User: My target is a cyanobacterial DUF4926 domain-containing protein, possibly just one domain of it.

Target: MIKPELFDLVELLINLPEAKQFVGSQGTIVECFDNGKYEVEFSNEEGETIALCTLSEKEFIVVWQAKTKTWLSVSERL

Starting antibody Fv: VH: EVQLEQSGAELMKPGASVKISCKATGYDFNNYYMEWIKQRPGHSLEWIGEILISKGLLYYNEKVKGKVTFTADASSNTAYMQLSSLTSEDSAVYYCARDTSVFDYWGQGTTLTVSS VL: DIELTQSPATLSVTPGDSVSLSCRASQSVQSFLHWYQQKSHESPRLLIKYASTLMSGIPSRFSGSGSGTDFTLSINSVETEDFGVYFCQQDNSTPYTFGGGTKLDIK

Backbone model:
């Protein structure tokens, strides 16, 4: 498991119906709370925020690391 | 509408095992964590643990290690919690709850009484 | 484990009174503190998430405040349907833990 960090791209493992985001939706980490929880921003194609959700790291996987600018393979993401 | 329907009350003898069910309707059962919570009279509520069915992810409170097992049947939208080696300290009301990063919907509770 | 201490244990009031219920954490839970109401013979009902966010369908007379270790649930002008037990819960750290509850009774 990759430790999530600020500005990483993450993919949901759960549905968030209140936010209208579903398994497979991707968002960006915009805040880290130092307890395994993160604020994740979901945006439209124009870059406008459509949802901000507080998620624990058990509710998503990292798919792109900001610090290395690398996409993670399927096996690394799981 | 979201509903969680739990199995009925159980009266058990010490040393037995029991399996409590929680049937979900009105939402996509597989893609949410299901929480389990214990409520004993005169004690704080106690978080037991959680399961995410779609990914087979299980998390248990360390205090219930070896006591509790979570399973689920995706075809019937039903989560299960099994308690083994029952003692009088297992007498409580047990709840399931849906987790959307908070516990937003709760089952009606299942009362377990363990007496000799 | 993070211990949540609620006070008072029981609060007796007349409908129309305004009240404040306290929850204190043994270490910081930041804003990861939630409030529930449990009426007699019912399951818990989530009122407030993340210290201060009121859940949909909860009357505006309920409010929450605090961060870190000290949290307050306030009920402005208590109504008869508000009597019951209120408890706080943290999910800052596992195991998730609950306070012992405050019973709100009719005087």
């Amino acid at each position: 498991m990759i430790k999530p960090e600020l500005f990483d791209l993450v993919e949901l493992l759960i549905n968030l119906p209140e936010a209208k985001q579903f398994v497979g939706s991707q968002g960006t980490i915009v805040e880290c709370f130092d307890n395994g929880k993160y604020e994740v921003e979901f945006s439209n194609e124009e870059g406008e925020t459509i949802a901000l959700c507080t998620l624990s790291e058990k509710e998503f996987i990292v798919v792109w690391q900001a610090k290395t600018k690398t996409w993670l393979s399927v096996s690394e993401r799981l | 509408e979201v509903q969680l329907e739990q199995s009925g009350a159980e009266l058990m003898k010490p040393g037995a095992s029991v399996k409590i069910s929680c049937k979900a309707t009105g939402y996509d059962f597989n893609n949410y964590y299901m929480e389990w919570i214990k409520q004993r009279p005169g004690h704080s509520l106690e978080w037991i643990g959680e399961i995410l069915i779609s990914k087979g992810l299980l998390y248990y409170n360390e205090k219930v290690k070896g006591k509790v097992t979570f399973t689920a049947d995706a075809s019937s939208n039903t989560a299960y919690m099994q308690l083994s080696s029952l003692t009088s300290e297992d007498s409580a009301v047990y709840y399931c709850a849906r987790d959307t990063s908070v516990f937003d919907y709760w089952g009606q509770g299942t009362t377990l009484t363990v007496s000799s | 484990d993070i211990e949540l201490t609620q006070s008072p244990a029981t609060l007796s009031v007349t409908p129309g009174d305004s009240v404040s219920l306290s929850c204190r954490a043994s270490q910081s839970v930041q804003s990861f503190l939630h409030w529930y109401q449990q009426k007699s013979h019912e399951s818990p009902r989530l009122l407030i998430k993340y210290a201060s966010t009121l859940m949909s369908g909860i009357p505006s007379r309920f409010s929450g405040s605090g961060s870190g270790t000290d949290f307050t649930l306030s009920i402005n002008s208590v109504e008869t349907e508000d009597f019951g037990v209120y408890f706080c819960q943290q999910d800052n750290s596992t195991p998730y833990t609950f306070g012992g509850g405050t019973k709100l009774d009719i005087k």

Where is the site?

Reply: It spans the target's L13 to E18, D34 to K37, and T54 to E59. Binder residues carry H: or L:, target residues have no prefix, and numbering is sequential along each chain. All structures and outcomes here are computed, not measured. Each mutant is compared with the parent, the best design so far.

User: Do H:Y59Q and L:V29I together leave binding intact?

Reply: Yes, and they are predicted to improve it. In CDR-H2, glutamine gives up the tyrosine's packing against K58, while H:E35 gains a salt bridge to that lysine. L:29 makes no lasting contact either way. Neither replacement can be credited alone, and both enter the parent.

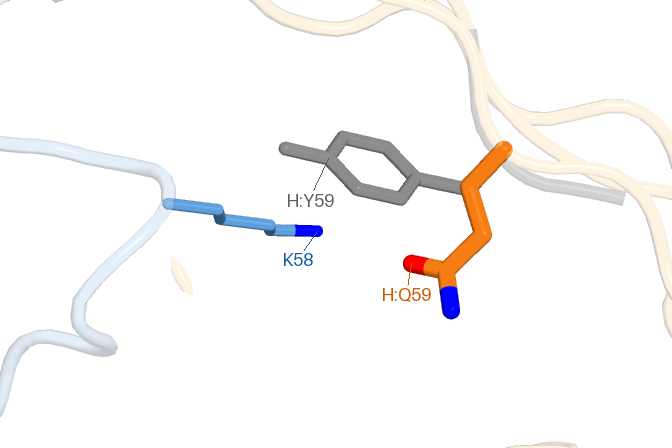
H:Y59Q beside K58, with the old side chain gray, the new one orange and target residues blue. These views use one predicted model apiece and draw its polar contacts as dashes; some don't hold up in repeat predictions, and the text doesn't count them.

User: Can I order L:Y50R without worrying about losing binding?

Reply: No, predicted binding drops. This CDR-L2 arginine rests on T54 as the tyrosine does and adds a hydrogen bond, but L:D91 loses its salt bridge to K37. Extra positive charge may disturb that pairing.

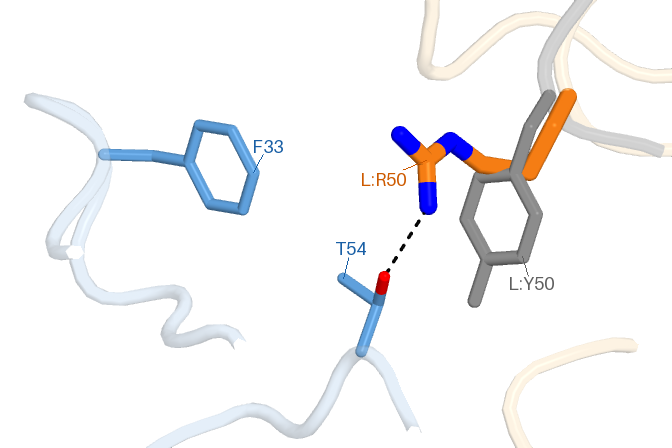
L:Y50R with F33 and T54.

User: Would H:E50Q make the binder better?

Reply: Probably not; it looks worse in the model. Glutamine still lies against K58 but cannot keep the glutamate's salt bridge, and H:E35 and L:Y96 also lose their bonds to K58. Negative charge here seems to organize the lysine's surroundings.

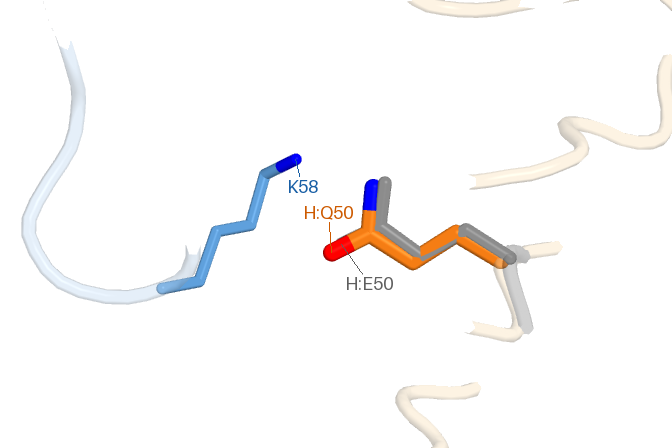
H:E50Q with K58.

User: State how H:N31S, H:Y33D, L:F32Y and L:Y96W together alter the interaction.

Reply: The predicted interaction is greatly diminished, with no reliable placement of the antibody. In the parent, H:N31 contacts N15 and V23, H:Y33 covers I14 and K58, L:F32 meets F33, K37 and T54, and L:Y96 hydrogen-bonds to K58. With so much altered, no single culprit emerges.

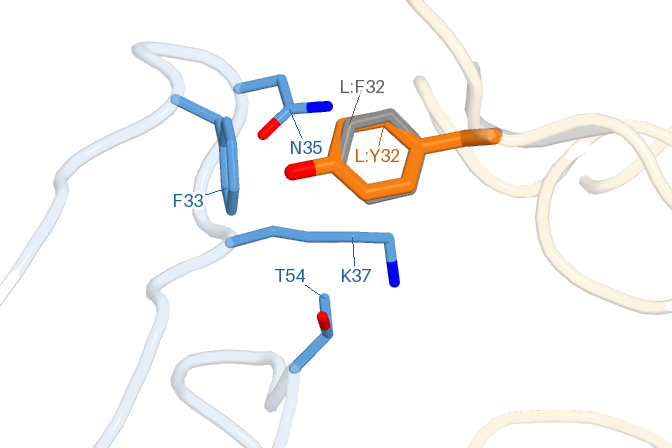
L:F32Y laid onto the parent's pose, with F33, N35, K37 and T54.

User: Does L:D91L strengthen the binder's hold?

Reply: No, predicted binding gets far weaker, and the pose becomes uncertain. This CDR-L3 aspartate holds K37 through a salt bridge and a backbone hydrogen bond. Leucine probably fails by putting a branched, nonpolar group beside a charged amine.

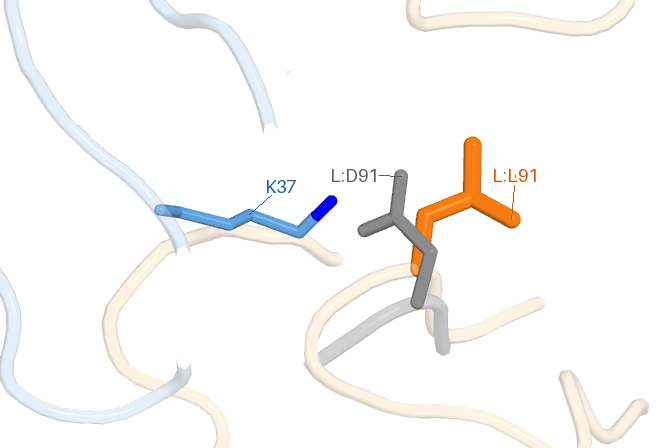
L:D91L laid onto the parent's pose, with K37.

User: Is binding diminished in the H:S101Q mutant?

Reply: No; it is greatly enhanced in the prediction. Like serine, this CDR-H3 glutamine hydrogen-bonds to E59 and the T54 backbone, but it also reaches L16. H:D99 no longer sits near the like-charged E59, though L:F32 leaves F33 and L:Y50 leaves T54. The longer side chain plausibly fills space while keeping its polar partners. This becomes the parent.

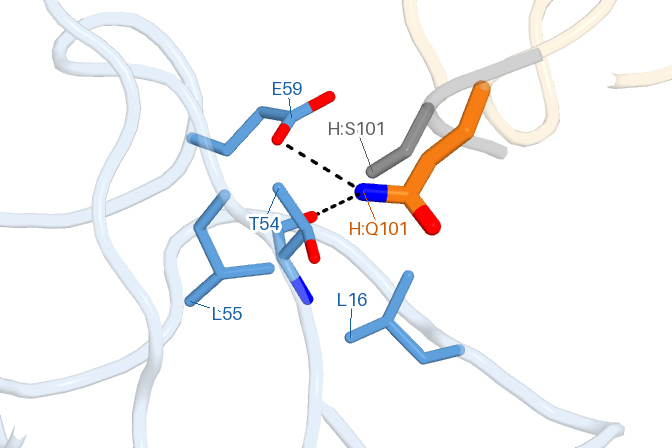
H:S101Q with L16, T54, L55 and E59.

User: Does reverting with H:Q59Y leave binding intact?

Reply: Yes, predicted binding is essentially untouched. Tyrosine lies against K58 again, while H:E35 and H:D99 lose salt bridges to it, so the effects may offset each other. The parent keeps glutamine.

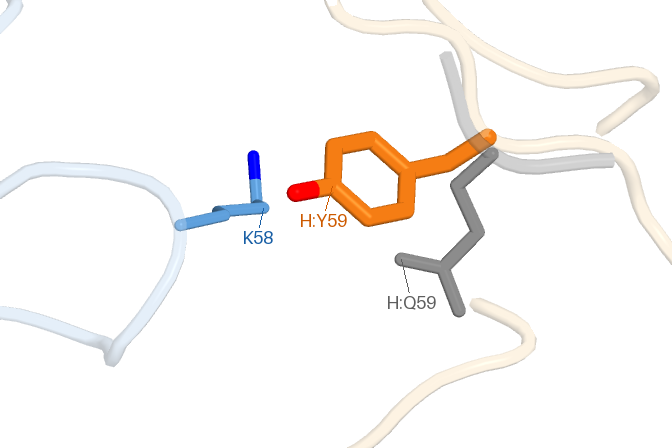
H:Q59Y with K58.

User: Can I safely order H:D28S, H:Y33W, H:Q101S and H:V102D together?

Reply: No, predicted binding falls sharply. H:S28 loses the hydrogen bond to N15, H:W33 keeps K58 but leaves I14, and H:102 stays out of contact. H:S101 only grazes T54 and E59, and H:D99 again approaches E59. Losing the glutamine is a likely contributor, given its earlier effect alone.

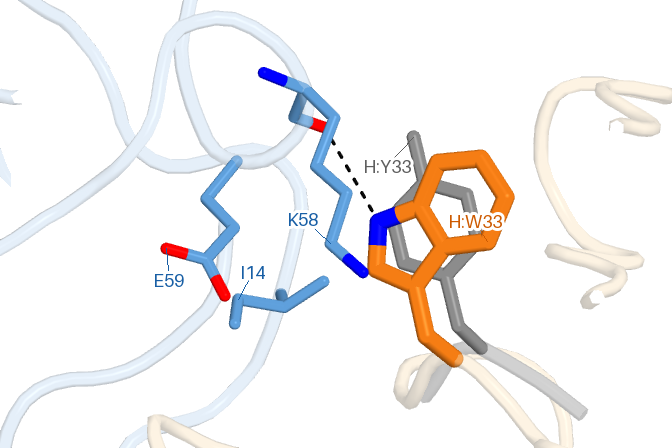
H:Y33W with I14, K58 and E59.

User: Would H:K55Y make the binder better?

Reply: Probably not; predicted binding looks unchanged. The CDR-H2 lysine only brushes L13, whereas tyrosine settles against L13 and L78. A ring suits leucines, but the added contact brings no clear gain, so the parent stands.

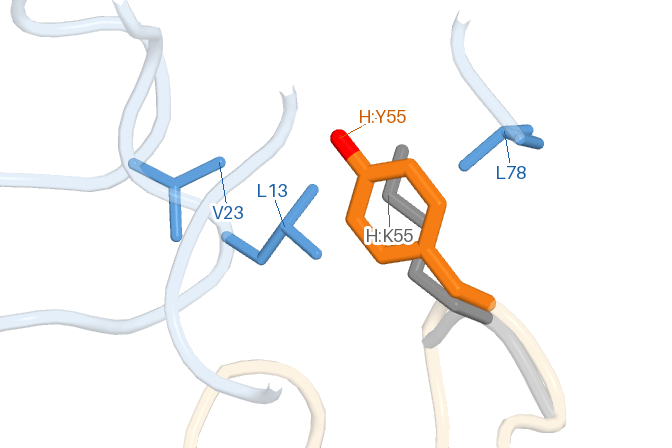
H:K55Y with L13, V23 and L78.

User: How do L:K49R and L:N92Q alter the interaction?

Reply: It is greatly diminished in the model. The framework arginine keeps the lysine's salt bridge to E18, and the CDR-L3 glutamine keeps the asparagine's contacts with N35, adding a backbone hydrogen bond. These contacts do not explain the drop.

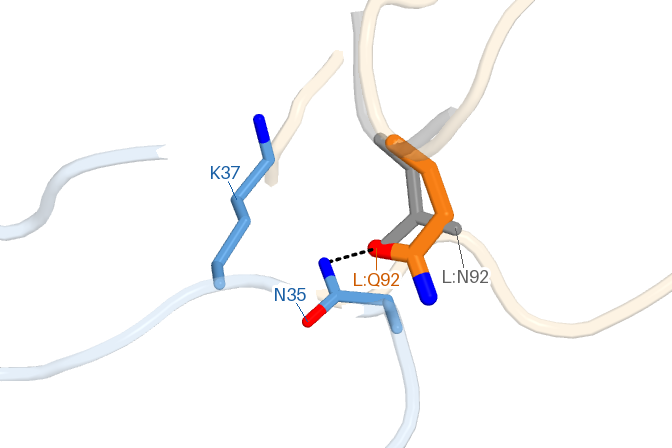
L:N92Q with N35 and K37.

User: Do H:Y32G and L:F32H strengthen the hold?

Reply: No, predicted binding gets much weaker, and no dependable pose remains. Glycine removes the CDR-H1 ring lying on N15 and P17, while histidine puts a smaller, more polar ring where CDR-L1 meets K37 and T54. Either loss of packing could be responsible.

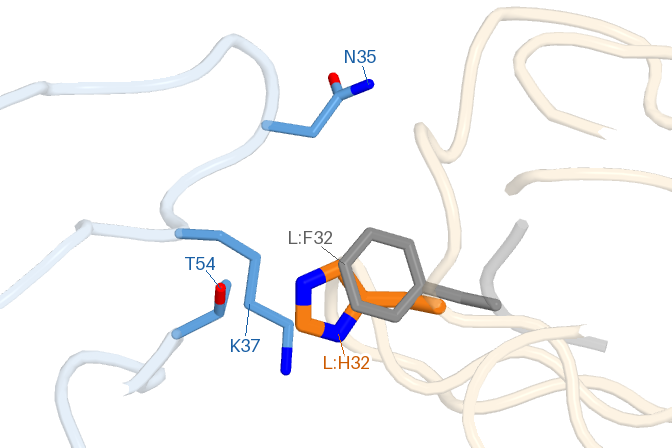
L:F32H with N35, K37 and T54.

User: Is binding diminished with H:Y33W and L:N92D?

Reply: No, predicted binding is undiminished, though no better. Tryptophan loses I14 but keeps the tyrosine's packing on K58 and hydrogen bond to its backbone. Aspartate, close to asparagine in shape, preserves the N35 contacts. Neither is carried forward.

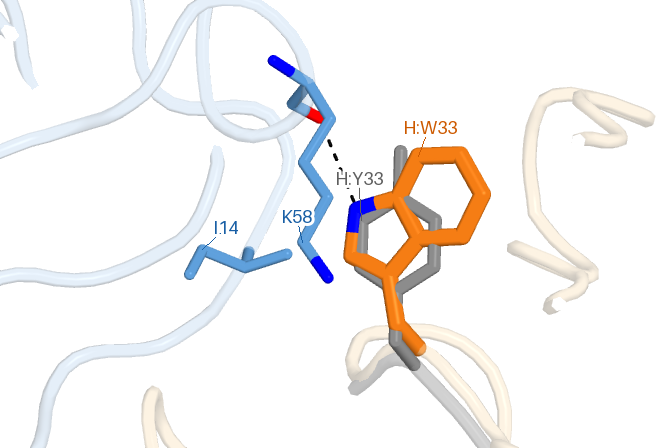
H:Y33W with I14 and K58.

User: Do H:K55Y, H:Q59Y, L:S93R and L:T94D leave binding intact?

Reply: Yes, and they are predicted to improve it. The tyrosines lie against L13 and K58, respectively. Two CDR-L3 positions join the interface: L:R93 rests on N35 and hydrogen-bonds to the D34 backbone, and L:D94 forms a salt bridge with K58, as H:E35 and H:D99 lose theirs. Each tyrosine alone is neutral, which suggests the light-chain pair helps, though it is not isolated. All four enter the parent.

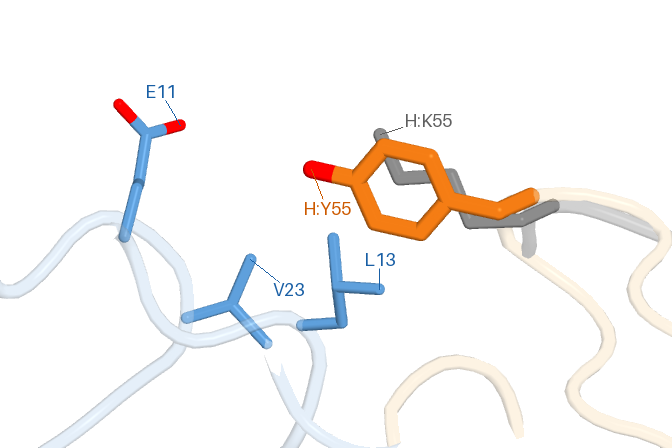
H:K55Y with E11, L13 and V23.

User: Can I order H:D28A with L:S52T without losing binding?

Reply: Yes, predicted binding holds steady. Alanine gives up the CDR-H1 hydrogen bond to N15, while H:N31 gains packing there, and L:52 stays off the target. That bond seems dispensable, but the parent is unchanged.

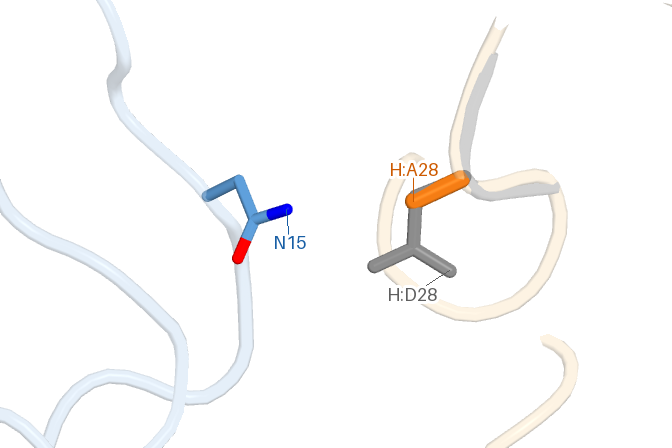
H:D28A with N15.

User: Would H:Y55K, H:Q101S, L:N92D and L:D94T make the binder better?

Reply: Probably not; the prediction is far worse. H:K55 still touches L13 and L:D92 holds N35, but H:S101 loses L16 and its hydrogen bonds, and L:T94 cannot form the K58 salt bridge. L:R93 and L:Y96 lose their contacts too. The reversions at H:101 and L:94 are the likeliest causes.

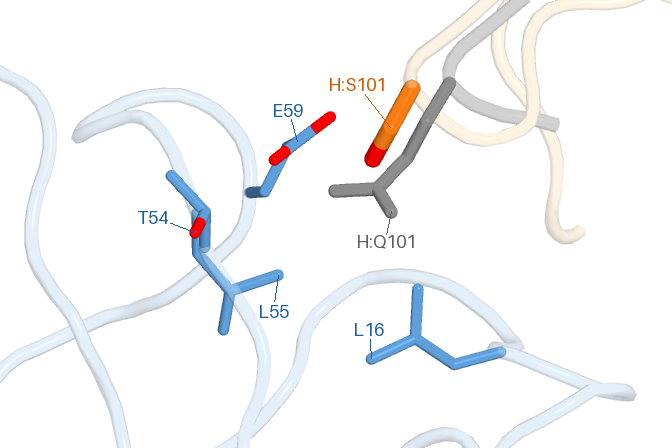
H:Q101S with L16, T54, L55 and E59.

User: State the effect of H:N31T, H:Y55N, H:L57R and L:Y96F together.

Reply: The predicted interaction is diminished. H:T31 adds contact with N15 as H:D28 loses its bond there, and H:R57 takes up packing on L13 as H:N55 withdraws. L:F96 lacks the hydroxyl that bonds to K58, a plausible cost, though not a separable one.

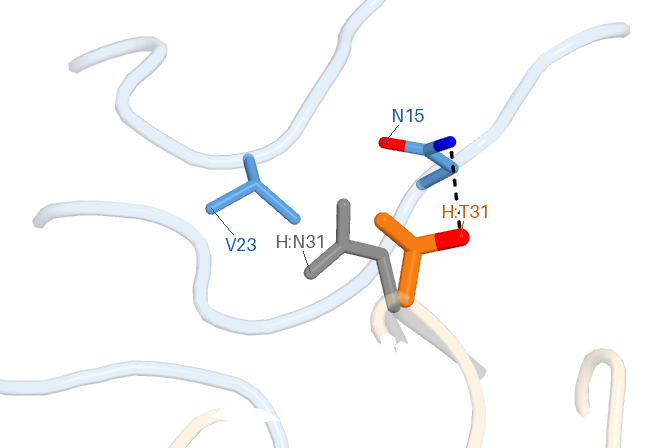
H:N31T with N15 and V23.

User: Does H:L52I strengthen the hold?

Reply: No, predicted binding gets weaker. This CDR-H2 leucine covers both L13 and I14, while isoleucine reaches only I14, and a new hydrogen bond from H:Y55 to E11 does not compensate. Branching nearer the backbone probably fits this patch less well.

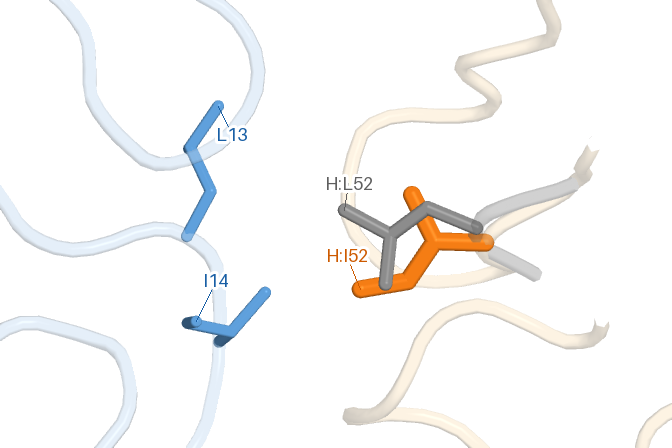
H:L52I with L13 and I14.

User: Which design is best overall?

Reply: The current parent, which differs from the start by H:K55Y, H:S101Q, L:V29I, L:S93R and L:T94D. Its predicted binding is far better, with a confidently modelled interface.

Final sequence: VH: EVQLEQSGAELMKPGASVKISCKATGYDFNNYYMEWIKQRPGHSLEWIGEILISYGLLYYNEKVKGKVTFTADASSNTAYMQLSSLTSEDSAVYYCARDTQVFDYWGQGTTLTVSS VL: DIELTQSPATLSVTPGDSVSLSCRASQSIQSFLHWYQQKSHESPRLLIKYASTLMSGIPSRFSGSGSGTDFTLSINSVETEDFGVYFCQQDNRDPYTFGGGTKLDIK

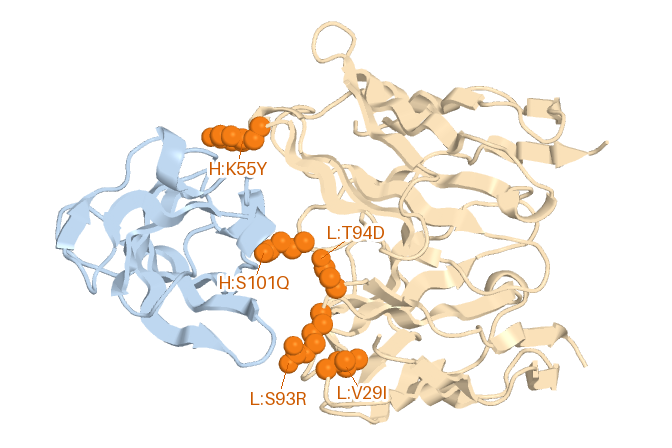
The final complex, with the target pale blue, the binder pale orange and side chains that differ from the start as orange spheres.

User: What does this target want from a binder?

Reply: The predictions favor glutamine at H:101, reaching L16 while bonding to T54 and E59, aspartate at L:91 facing K37, and leucine at H:52 over L13 and I14. Around K58 they favor acids and aromatics, most clearly H:E50. Support for L:D94, L:Y96 and an aromatic H:33 there comes only from combined replacements, as it does for L:R93 near D34 and the rings of H:Y32 and L:F32.

H:28, H:55 and H:59 appear more tolerant. The predictions argue against neutralizing H:E50, putting leucine at L:91 or arginine at L:50, and shortening H:101 to serine. Even conservative changes, such as H:L52I or L:K49R with L:N92Q, can cost predicted binding.